# Antibody contacts on a bacterial pyrimidine/purine nucleoside phosphorylase

The target was a bacterial pyrimidine/purine nucleoside phosphorylase, an enzyme that uses phosphate to split nucleosides into a free base and a sugar phosphate. The sequence modelled may be one domain of the protein.

Target sequence: MDFTNATIIKKANVYFDGKVSSRTVVLPSGERKTLGFMMPGEYVFGTDAPELMELLAGQAEVRLKEEDPPKTYREGDTFSVPGKSSYSIRAITCLDYCCSYL

The binder was an antibody Fv, with a heavy-chain variable domain (VH) and a light-chain variable domain (VL). Residues are numbered sequentially along each chain, not by an antibody scheme.

Starting design, VH then VL: VH: EVQLVQSGAEVKKPGSSVKVSCKASGYEFINYNIHWVRQAPGQGLEWIGYIDAFDGEAKYAQKFQGRVTLTSDKSTSTAYMELSSLRSEDTAVYYCARSQPKFSYFDVWGQGTTVTVSS VL: DIQMTQSPSSLSASVGDRVTITCRASEHVGLLLSWYQQKPGKVPKLLIYNAKYLQEGVPSRFSGSGSGTDFTLTISSLQPEDVATYYCQHRYGGQATFGQGTRLEIK

Here is the predicted structure of the unmutated complex.
């Protein structure tokens, strides 16, 4: 799925010493998304607003709570993260993703 | 060279208000939250709240709810903190600091603004 | 609000000592915990983020560990320039509160 007529913020967001990066995309509706890339590795992210994560390529294991068993997600999968929370993600391969802020 | 530059020191009377500015440069303002933290003389760091520069939504620590208003201006890349009904215990250095929405930490801090509330 | 309690409140140690500072959260914060160093008259400086990751430019003698409610900052070999107050800070549940601080001095 492609975005049309979107504003792309040229400066990237860079995390974890360059192992994760993303760019902010603003849709005509004013909705904010980020299009990102992760190298293989383990990462922890926090949330303020709820998020929808869409894997565009690659494979990952995700825990919404540290005590949970990991769940595997692949290209085409989505997962939701509650607001005011966190998640951990292990990129088994390089990941291509879209994060929507709800 | 990312910078947060704050407005100058303020001396205020009890019952009045103060508005501190925090001007950002060297990065994309709307990609980050601006947090406000204060430190009373000889005391530790106290979180006040944050504003998301993208949509202007603010969140506050419970202690400050109702007395603090956080705003921002995308066109000037500036965040503001207004604290009302000042008391002597509000005497502190007030810092702004940035954080991305997914970050758990504040990587760049302003230089601090001293607010003195004298009776 | 989630409360952060640091131990000890202050300590003195000799150059070369291993120093350990702990931080306990009143509620589970996962791995969303950071450590800061503040020297007198200076703004706080980030040392450790996400419990264990060293911020760029921070000496490798600093390390962090823990998850959930119990976290530790360790200085493997104390140096004179490490005299400071250290703070933990969580970023969970829409909040970002600090511990009360730990003052570290050289004997």
């Amino acid at each position: 799925m492609d975005f049309t007529n979107a504003t792309i913020i040229k400066k990237a967001n860079v995390y974890f010493d360059g192992k994760v990066s993303s760019r902010t995309v603003v849709l005509p509706s004013g909705e904010r998304k980020t299009l990102g890339f992760m190298m293989p590795g383990e990462y922890v992210f926090g949330t303020d607003a709820p998020e929808l994560m869409e894997l565009l390529a690659g494979q990952a294991e995700v825990r919404l709570k540290e005590e949970d068993p990991p769940k595997t997600y692949r290209e085409g999968d989505t997962f939701s993260v509650p607001g005011k929370s966190s998640y951990s993600i292990r990129a088994i391969t390089c990941l291509d993703y879209c994060c929507s802020y709800l | 060279e990312v910078q947060l530059v704050q407005s100058g020191a303020e001396v205020k009377k009890p019952g009045s208000s103060v508005k501190v500015s925090c001007k950002a440069s060297g990065y994309e303002f709307i990609n980050y939250n601006i947090h406000w933290v204060r430190q009373a003389p000889g005391q530790g760091l106290e979180w006040i709240g944050y504003i998301d520069a993208f949509d202007g939504e603010a969140k506050y620590a419970q202690k400050f709810q109702g007395r603090v208003t956080l705003t921002s201006d995308k066109s000037t890349s500036t965040a503001y903190m207004e604290l009302s009904s000042l008391r002597s215990e509000d005497t502190a250095v007030y810092y702004c600091a940035r954080s991305q929405p997914k970050f758990s930490y504040f990587d760049v801090w302003g230089q601090g603004t001293t607010v003195t509330v004298s009776s | 609000d989630i409360q952060m309690t640091q131990s000890p409140s202050s300590l003195s140690a000799s150059v070369g000592d291993r120093v350990t500072i702990t931080c306990r959260a009143s509620e589970h914060v996962g791995l969303l915990l950071s450590w800061y160093q503040q020297k007198p008259g200076k703004v706080p400086k980030l040392l450790i983020y996400n419990a264990k990751y060293l911020q760029e430019g921070v000496p490798s003698r600093f390390s962090g560990s823990g998850s959930g409610t119990d976290f530790t900052l360790t200085i493997s070999s104390l140096q004179p320039e490490d005299v400071a107050t250290y703070y933990c800070q969580h970023r969970y549940g829409g909040q970002a509160t600090f511990g009360q601080g730990t003052r570290l001095e050289i004997k």

All structures and outcomes described here were computed; no binding was measured in the laboratory.

## The target site and the starting interface

The site lay mostly on target strands, with loops at its edges. It mixed nonpolar residues (Ile9, Val14, Val26, Val44, Phe45) with positive ones (Lys11, Arg32, Lys84) and negative ones (Asp17, Asp48, Glu66). In the starting model, VH covered Ile9, Asn13, Tyr15, Val26 and Arg32, while VL covered Phe16, Val44 and Ser85. Two salt bridges crossed the interface near its middle: VH Asp52 with target Arg32, and VL Arg91 with target Asp48.

## Light-chain CDR3 beside target Lys84

The first variant carried VL p.Gly93Ala. Gly93, in CDR-L3, made only slight contact with target Lys84. The variant was expected to be a weaker binder than the reference, which stayed unchanged. Ala93 formed a backbone-to-backbone hydrogen bond with Lys84, but VH Tyr50 lost its hydrogen bond to target Asp48. The contacts do not clearly explain the result, though the added methyl group may have disturbed a tight spot.

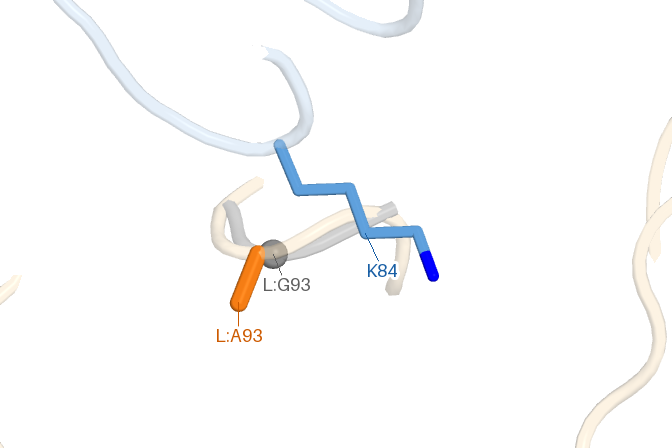
VL p.Gly93Ala beside target Lys84, with the old side chain in gray, the new one in orange and the target residue in blue. Each close-up shows one of several predicted models, with close polar atoms joined by dashes; only those that persist from model to model count as bonds in the text.

## Heavy-chain loops across the central strands

The next variant combined VH p.Asn31Leu in CDR-H1 with VH p.Lys102Gly in CDR-H3. Asn31 hydrogen-bonded to target Asn13 and Thr24. Lys102 lay against target Phe45 and Cys99, formed a salt bridge with Glu51, hydrogen-bonded to Tyr87 and shared a backbone hydrogen bond with Gly46. The pair was expected to bind about as well as the reference, which was kept. Leu31 exchanged the polar contacts for packing against Ile9 and Thr24, and Gly102 retained only the backbone bond to Gly46. Gains and losses may have offset each other, but the pair cannot show which substitution did what.

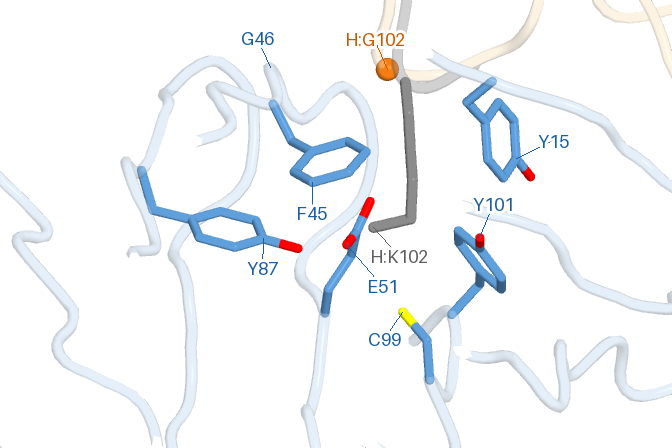
VH p.Lys102Gly with target residues Tyr15, Phe45, Gly46, Glu51, Tyr87, Cys99 and Tyr101.

Two CDR-H2 substitutions followed together, VH p.Asp52Trp and VH p.Phe54Asp. Asp52 held the salt bridge with target Arg32, and Phe54 rested against Val26 and Arg32. This variant was expected to be a much weaker binder, and the reference stood. The model gave no reliable placement for the altered loop, so new contacts could not be read. Losing both a charge partner for Arg32 and an aromatic surface is a plausible cause, with the two effects unseparated.

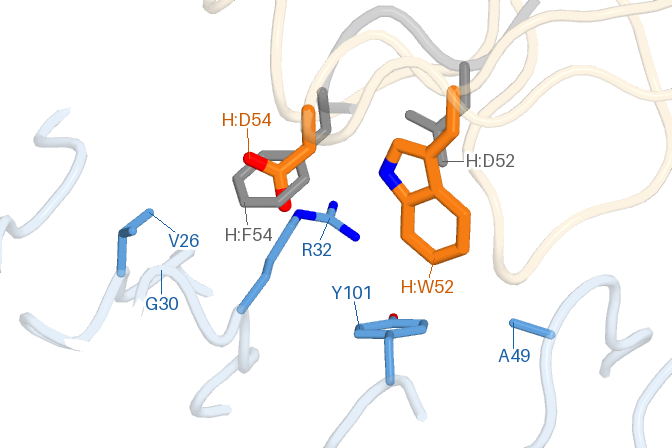
VH p.Asp52Trp and p.Phe54Asp with target residues Val26, Gly30, Arg32, Ala49 and Tyr101.

## Target Ile9, Lys11 and Ser85

VH p.Glu28Asp, in CDR-H1, was paired with VL p.Tyr92Glu, in CDR-L3. Glu28 lay against target Ile9, and Tyr92 against Ser85. The variant was expected to be a much weaker binder, so neither substitution was carried forward. Asp28 kept its contact with Ile9, whereas Glu92 only grazed Lys84 and Ser86. Loss of the aromatic surface at VL position 92 may have contributed, although the pairing prevents a firm assignment.

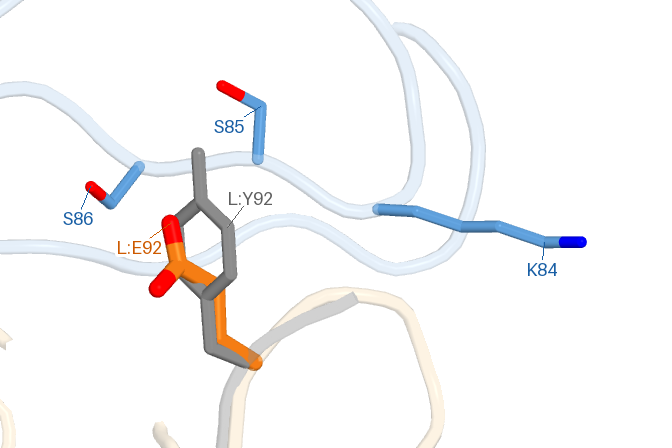
VL p.Tyr92Glu with target residues Lys84, Ser85 and Ser86.

VH p.Phe54Arg was then tested alone. The reference Phe54 still covered target Val26 and Arg32. The substitution was expected to give a much weaker binder, and the reference was retained. The whole pose shifted: Arg54 now sat against Lys11, with a backbone hydrogen bond to it, while VH Glu28 and Ile30 lost their contacts with Ile9. Placing a positive side chain in a patch that already held Lys11 and Arg32 probably caused repulsion.

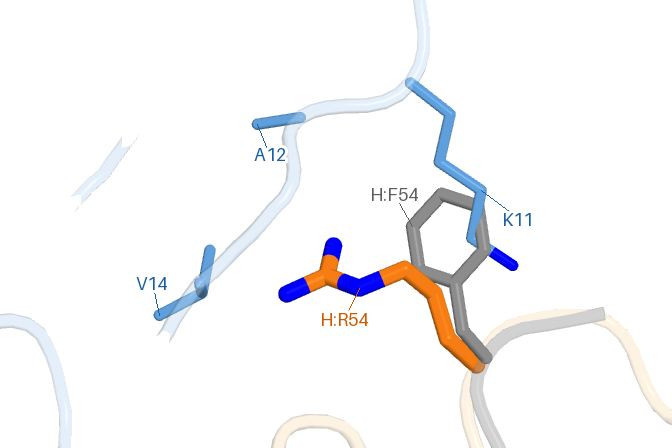
VH p.Phe54Arg with target residues Lys11, Ala12 and Val14, the old binder laid onto the new pose.

## Target Asp48 and Arg32

The following variant joined VH p.Tyr50Phe, in CDR-H2, to VH p.Lys102Gly, in CDR-H3. Tyr50 hydrogen-bonded to target Asp48, and Lys102 made the contacts with Phe45, Gly46, Glu51, Tyr87 and Cys99 described above. The variant was expected to be a stronger binder, and it became the new reference, carrying Phe50 and Gly102 forward. Phe50 merely brushed Asp48, while Gly102 kept its backbone bond to Gly46 and added one to Asp48. Removing a long charged side chain may have let the loop sit more easily, but the benefit belongs to the pair.

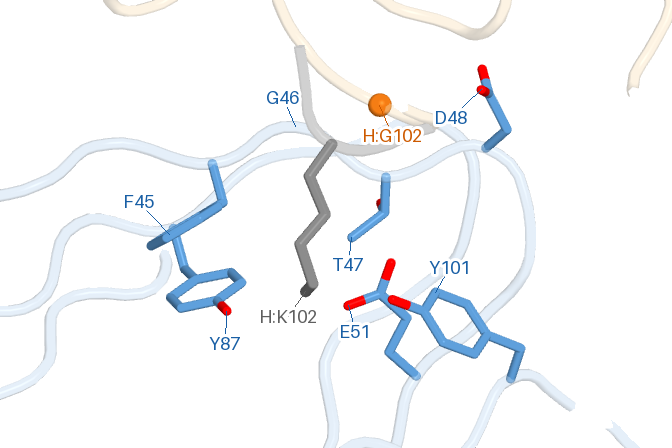
VH p.Lys102Gly with target residues Phe45, Gly46, Thr47, Asp48, Glu51, Tyr87 and Tyr101.

Against this reference came VH p.Phe54Trp, at the CDR-H2 residue resting on target Val26 and Arg32. It was expected to be a much weaker binder, so Phe54 remained. Trp54 touched the same two target residues, and the listed contacts therefore do not account for the drop. The larger ring system may simply have been too bulky for the space.

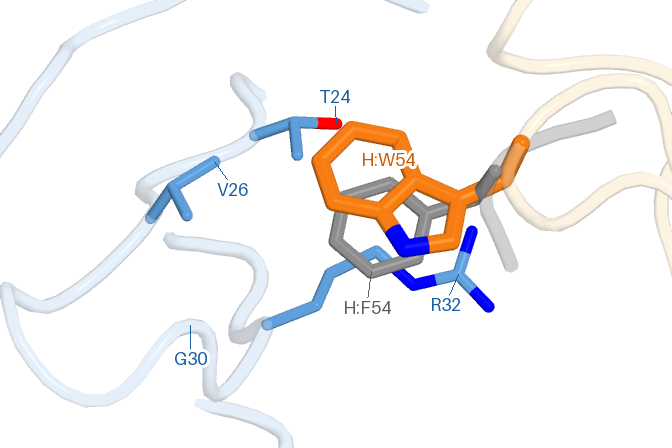
VH p.Phe54Trp with target residues Thr24, Val26, Gly30 and Arg32.

## Heavy-chain CDR1, CDR2 and the light-chain edge

VH p.Ile30Asp altered a CDR-H1 residue that lay against target Ile9. The variant was expected to be a much weaker binder, and the reference did not change. Asp30 left Ile9 and came only marginally near Arg32, and the backbone bond from VH Gly102 to Asp48 disappeared. Replacing a nonpolar side chain with a charged one beside a nonpolar target residue is the likely reason.

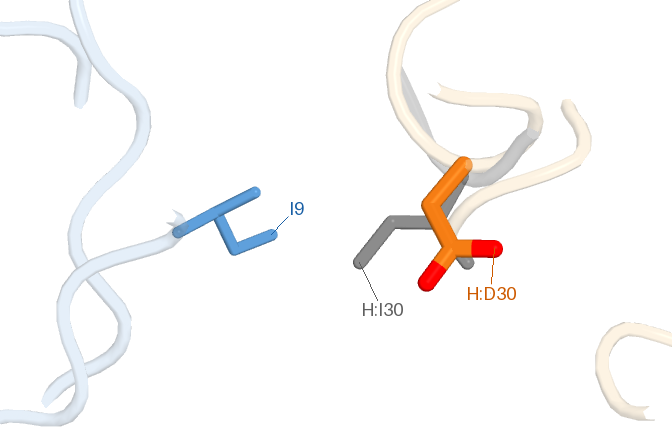
VH p.Ile30Asp with target Ile9.

VH p.Tyr27Glu, in CDR-H1, was combined with VL p.Tyr92Gln, in CDR-L3. Tyr27 touched target Lys11 lightly, and Tyr92 rested on Ser85. Together they were expected to make a much weaker binder, and both were dropped. Glu27 had no steady target contact. Gln92 lay against Lys84 and Ser85 and hydrogen-bonded to the backbone of Ser85, so its own contacts offered no explanation. Loss of aromatic surface at one or both positions remains possible.

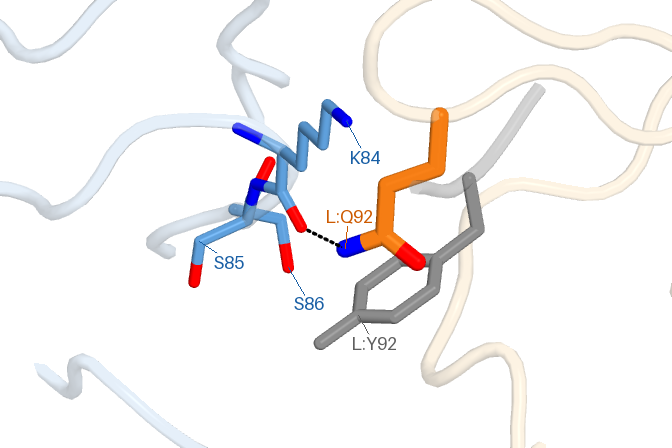
VL p.Tyr92Gln with target residues Lys84, Ser85 and Ser86.

Another pair spanned both chains: VH p.Phe54Gly in CDR-H2 and VL p.Leu31Phe in CDR-L1. Phe54 covered target Val26 and Arg32, while Leu31 lay against Val44. The variant was expected to be a much weaker binder, leaving the reference as before. Its placement on the target was unreliable, so no new contacts could be described. Glycine removes the whole Phe54 side chain, which may account for much of the loss, but the contribution of Phe31 is unknown.

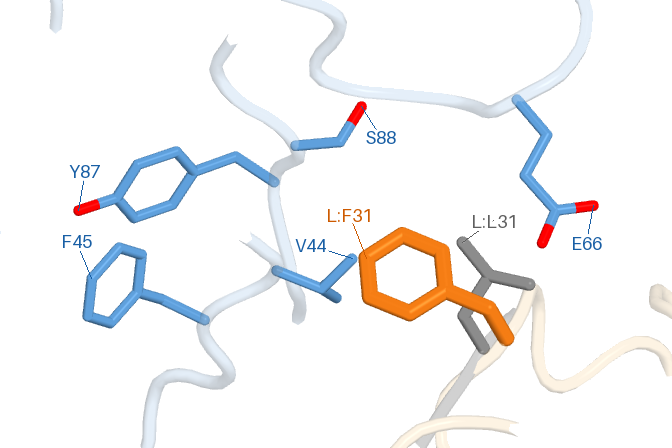
VL p.Leu31Phe with target residues Val44, Phe45, Glu66, Tyr87 and Ser88, the variant laid onto the earlier design's pose.

VL p.Tyr49Ile changed a framework residue resting on target Phe16. This variant was expected to be a weaker binder, and Tyr49 was retained. Ile49 still touched Phe16, but without an aromatic ring, which may have made that contact less favorable.

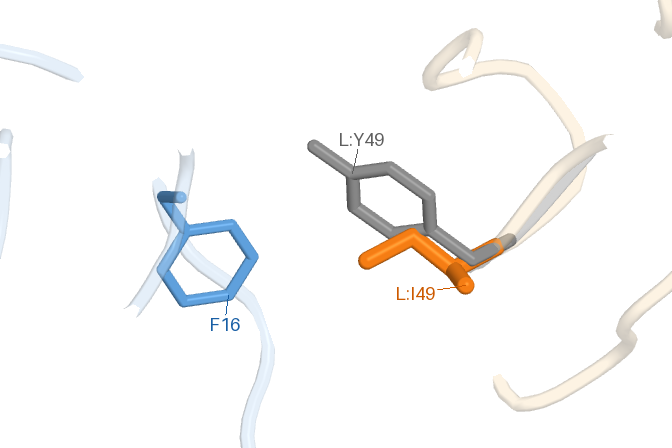
VL p.Tyr49Ile with target Phe16.

## Heavy-chain CDR2 and CDR3 over the strands

VH p.Gln100Leu, in CDR-H3, was introduced with VL p.Tyr53Phe, in CDR-L2. Gln100 lay against target Tyr15, and Tyr53 had a glancing contact with Glu42. The variant was expected to be a stronger binder and became the new reference, adding Leu100 and Phe53 to Phe50 and Gly102. Leu100 contacted both Asn13 and Tyr15, while Phe53 touched Glu42 as lightly as before. Elsewhere, VH Tyr105 now met Phe16, and VH Gly26 gained a backbone hydrogen bond to Lys11. The nonpolar Leu100 may suit the face of Tyr15 better, although the pair was not separated.

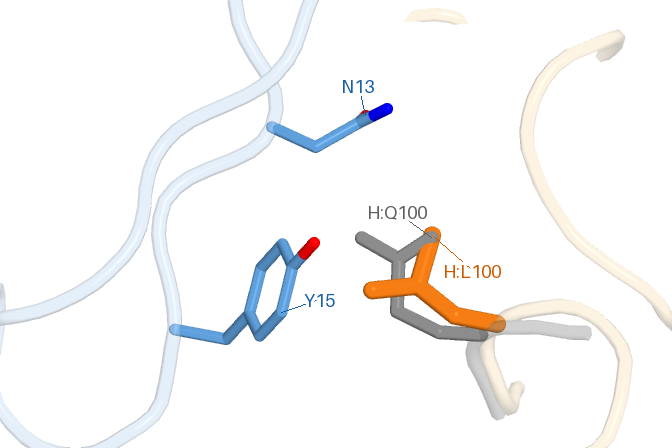
VH p.Gln100Leu with target residues Asn13 and Tyr15.

VH p.Phe50Leu and p.Phe54Asn next changed CDR-H2 together. Phe50 sat at the margin of target Asp48, and Phe54 rested on Val26 and Arg32. The pair was expected to be a much weaker binder, and the reference held. Its pose was too uncertain to yield contacts. Replacing the Phe54 ring with a small polar group is a reasonable suspect, but Leu50 cannot be excluded.

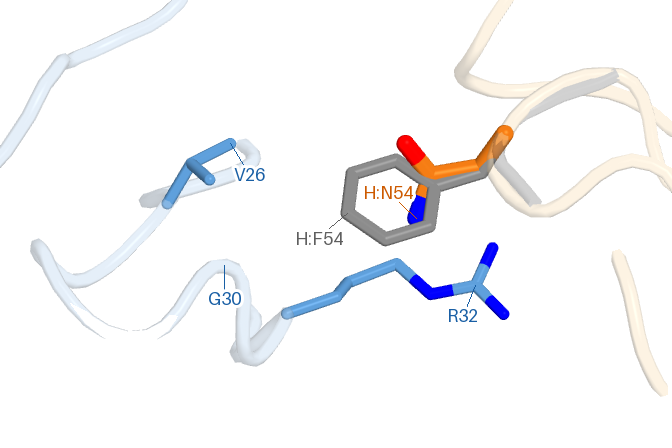
VH p.Phe54Asn with target residues Val26, Gly30 and Arg32, the variant laid onto the earlier design's pose.

VH p.Phe50Tyr restored the starting residue at the position near target Asp48, where Phe50 made only slight contact. The variant was expected to be neither clearly stronger nor clearly weaker, and the reference kept Phe50. Tyr50 approached Asp48 just as lightly, and the backbone bond from VH Gly26 to Lys11 was lost. The added hydroxyl apparently brought little benefit in this setting.

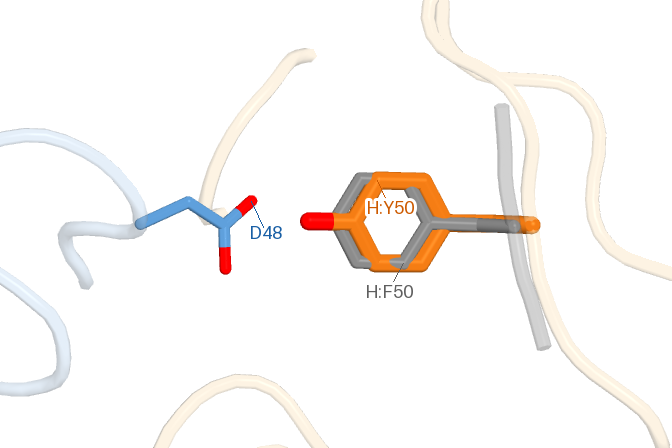
VH p.Phe50Tyr with target Asp48.

VH p.Phe103Met altered a CDR-H3 residue that lay against target Tyr15, Phe16 and Phe45. The variant was expected to be a stronger binder and became the reference. Met103 kept Tyr15 and Phe16 but left Phe45. Meanwhile, VH Asp55 gained a salt bridge with Arg32, and VH Pro101 gained a backbone hydrogen bond to Tyr15. A flexible nonpolar side chain may have let the neighboring residues settle better.

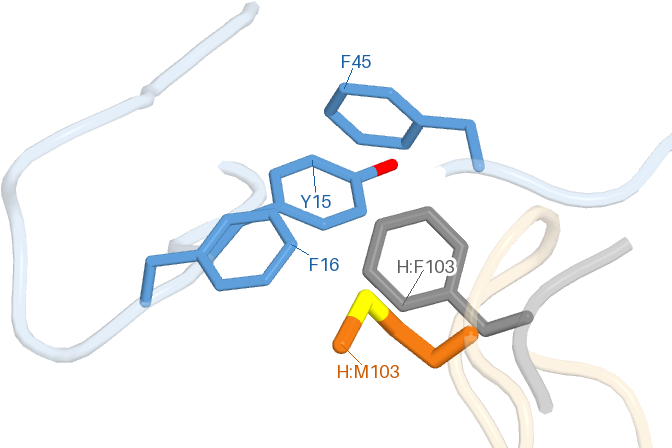
VH p.Phe103Met with target residues Tyr15, Phe16 and Phe45.

## The best design

That last variant was the best overall. It carried VH p.Tyr50Phe, p.Gln100Leu, p.Lys102Gly and p.Phe103Met, with VL p.Tyr53Phe, and was expected to be a much stronger binder than the starting design.

Final design, VH then VL: VH: EVQLVQSGAEVKKPGSSVKVSCKASGYEFINYNIHWVRQAPGQGLEWIGFIDAFDGEAKYAQKFQGRVTLTSDKSTSTAYMELSSLRSEDTAVYYCARSLPGMSYFDVWGQGTTVTVSS VL: DIQMTQSPSSLSASVGDRVTITCRASEHVGLLLSWYQQKPGKVPKLLIYNAKFLQEGVPSRFSGSGSGTDFTLTISSLQPEDVATYYCQHRYGGQATFGQGTRLEIK

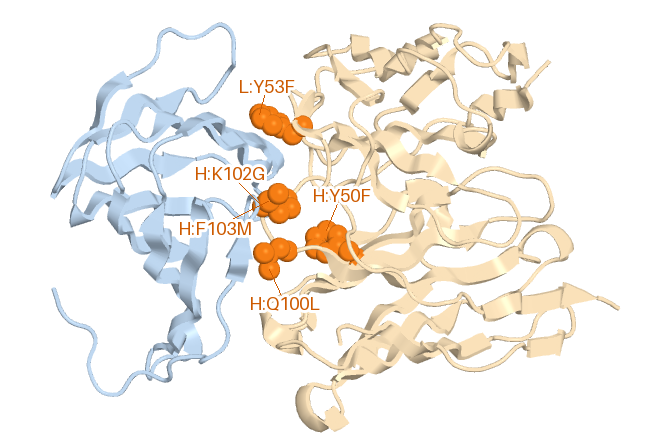
The whole final complex, with the target in pale blue, the binder in pale orange and the side chains that differ from the start as orange spheres.

## What this target wants from a binder

The predictions most clearly favor phenylalanine at VH position 54, over target Val26 and Arg32. Arginine and tryptophan each failed there alone in the model; aspartate, glycine and asparagine did so alongside other substitutions. VH position 30 should stay nonpolar against Ile9, and VL position 49 aromatic against Phe16. VL Tyr92 also appears worth keeping, although both replacements were tested in pairs.

In CDR-H3, the predictions favor a nonpolar residue at position 100, with some doubt because of its partner, and methionine at position 103. Glycine at position 102 was compatible with the best designs, but its separate effect is unresolved. At VH position 50, phenylalanine and tyrosine were nearly interchangeable.

Acidic VH residues 52 and 55 suit Arg32 by charge, and VL Arg91 suits Asp48, though none was tested alone. The predictions advise against positive charge near Lys11 and Arg32, an acid facing Ile9, extra bulk at VH position 54, and even a methyl group at VL Gly93. VL Glu56, close to the like-charged Asp17, was never changed and remains an open question.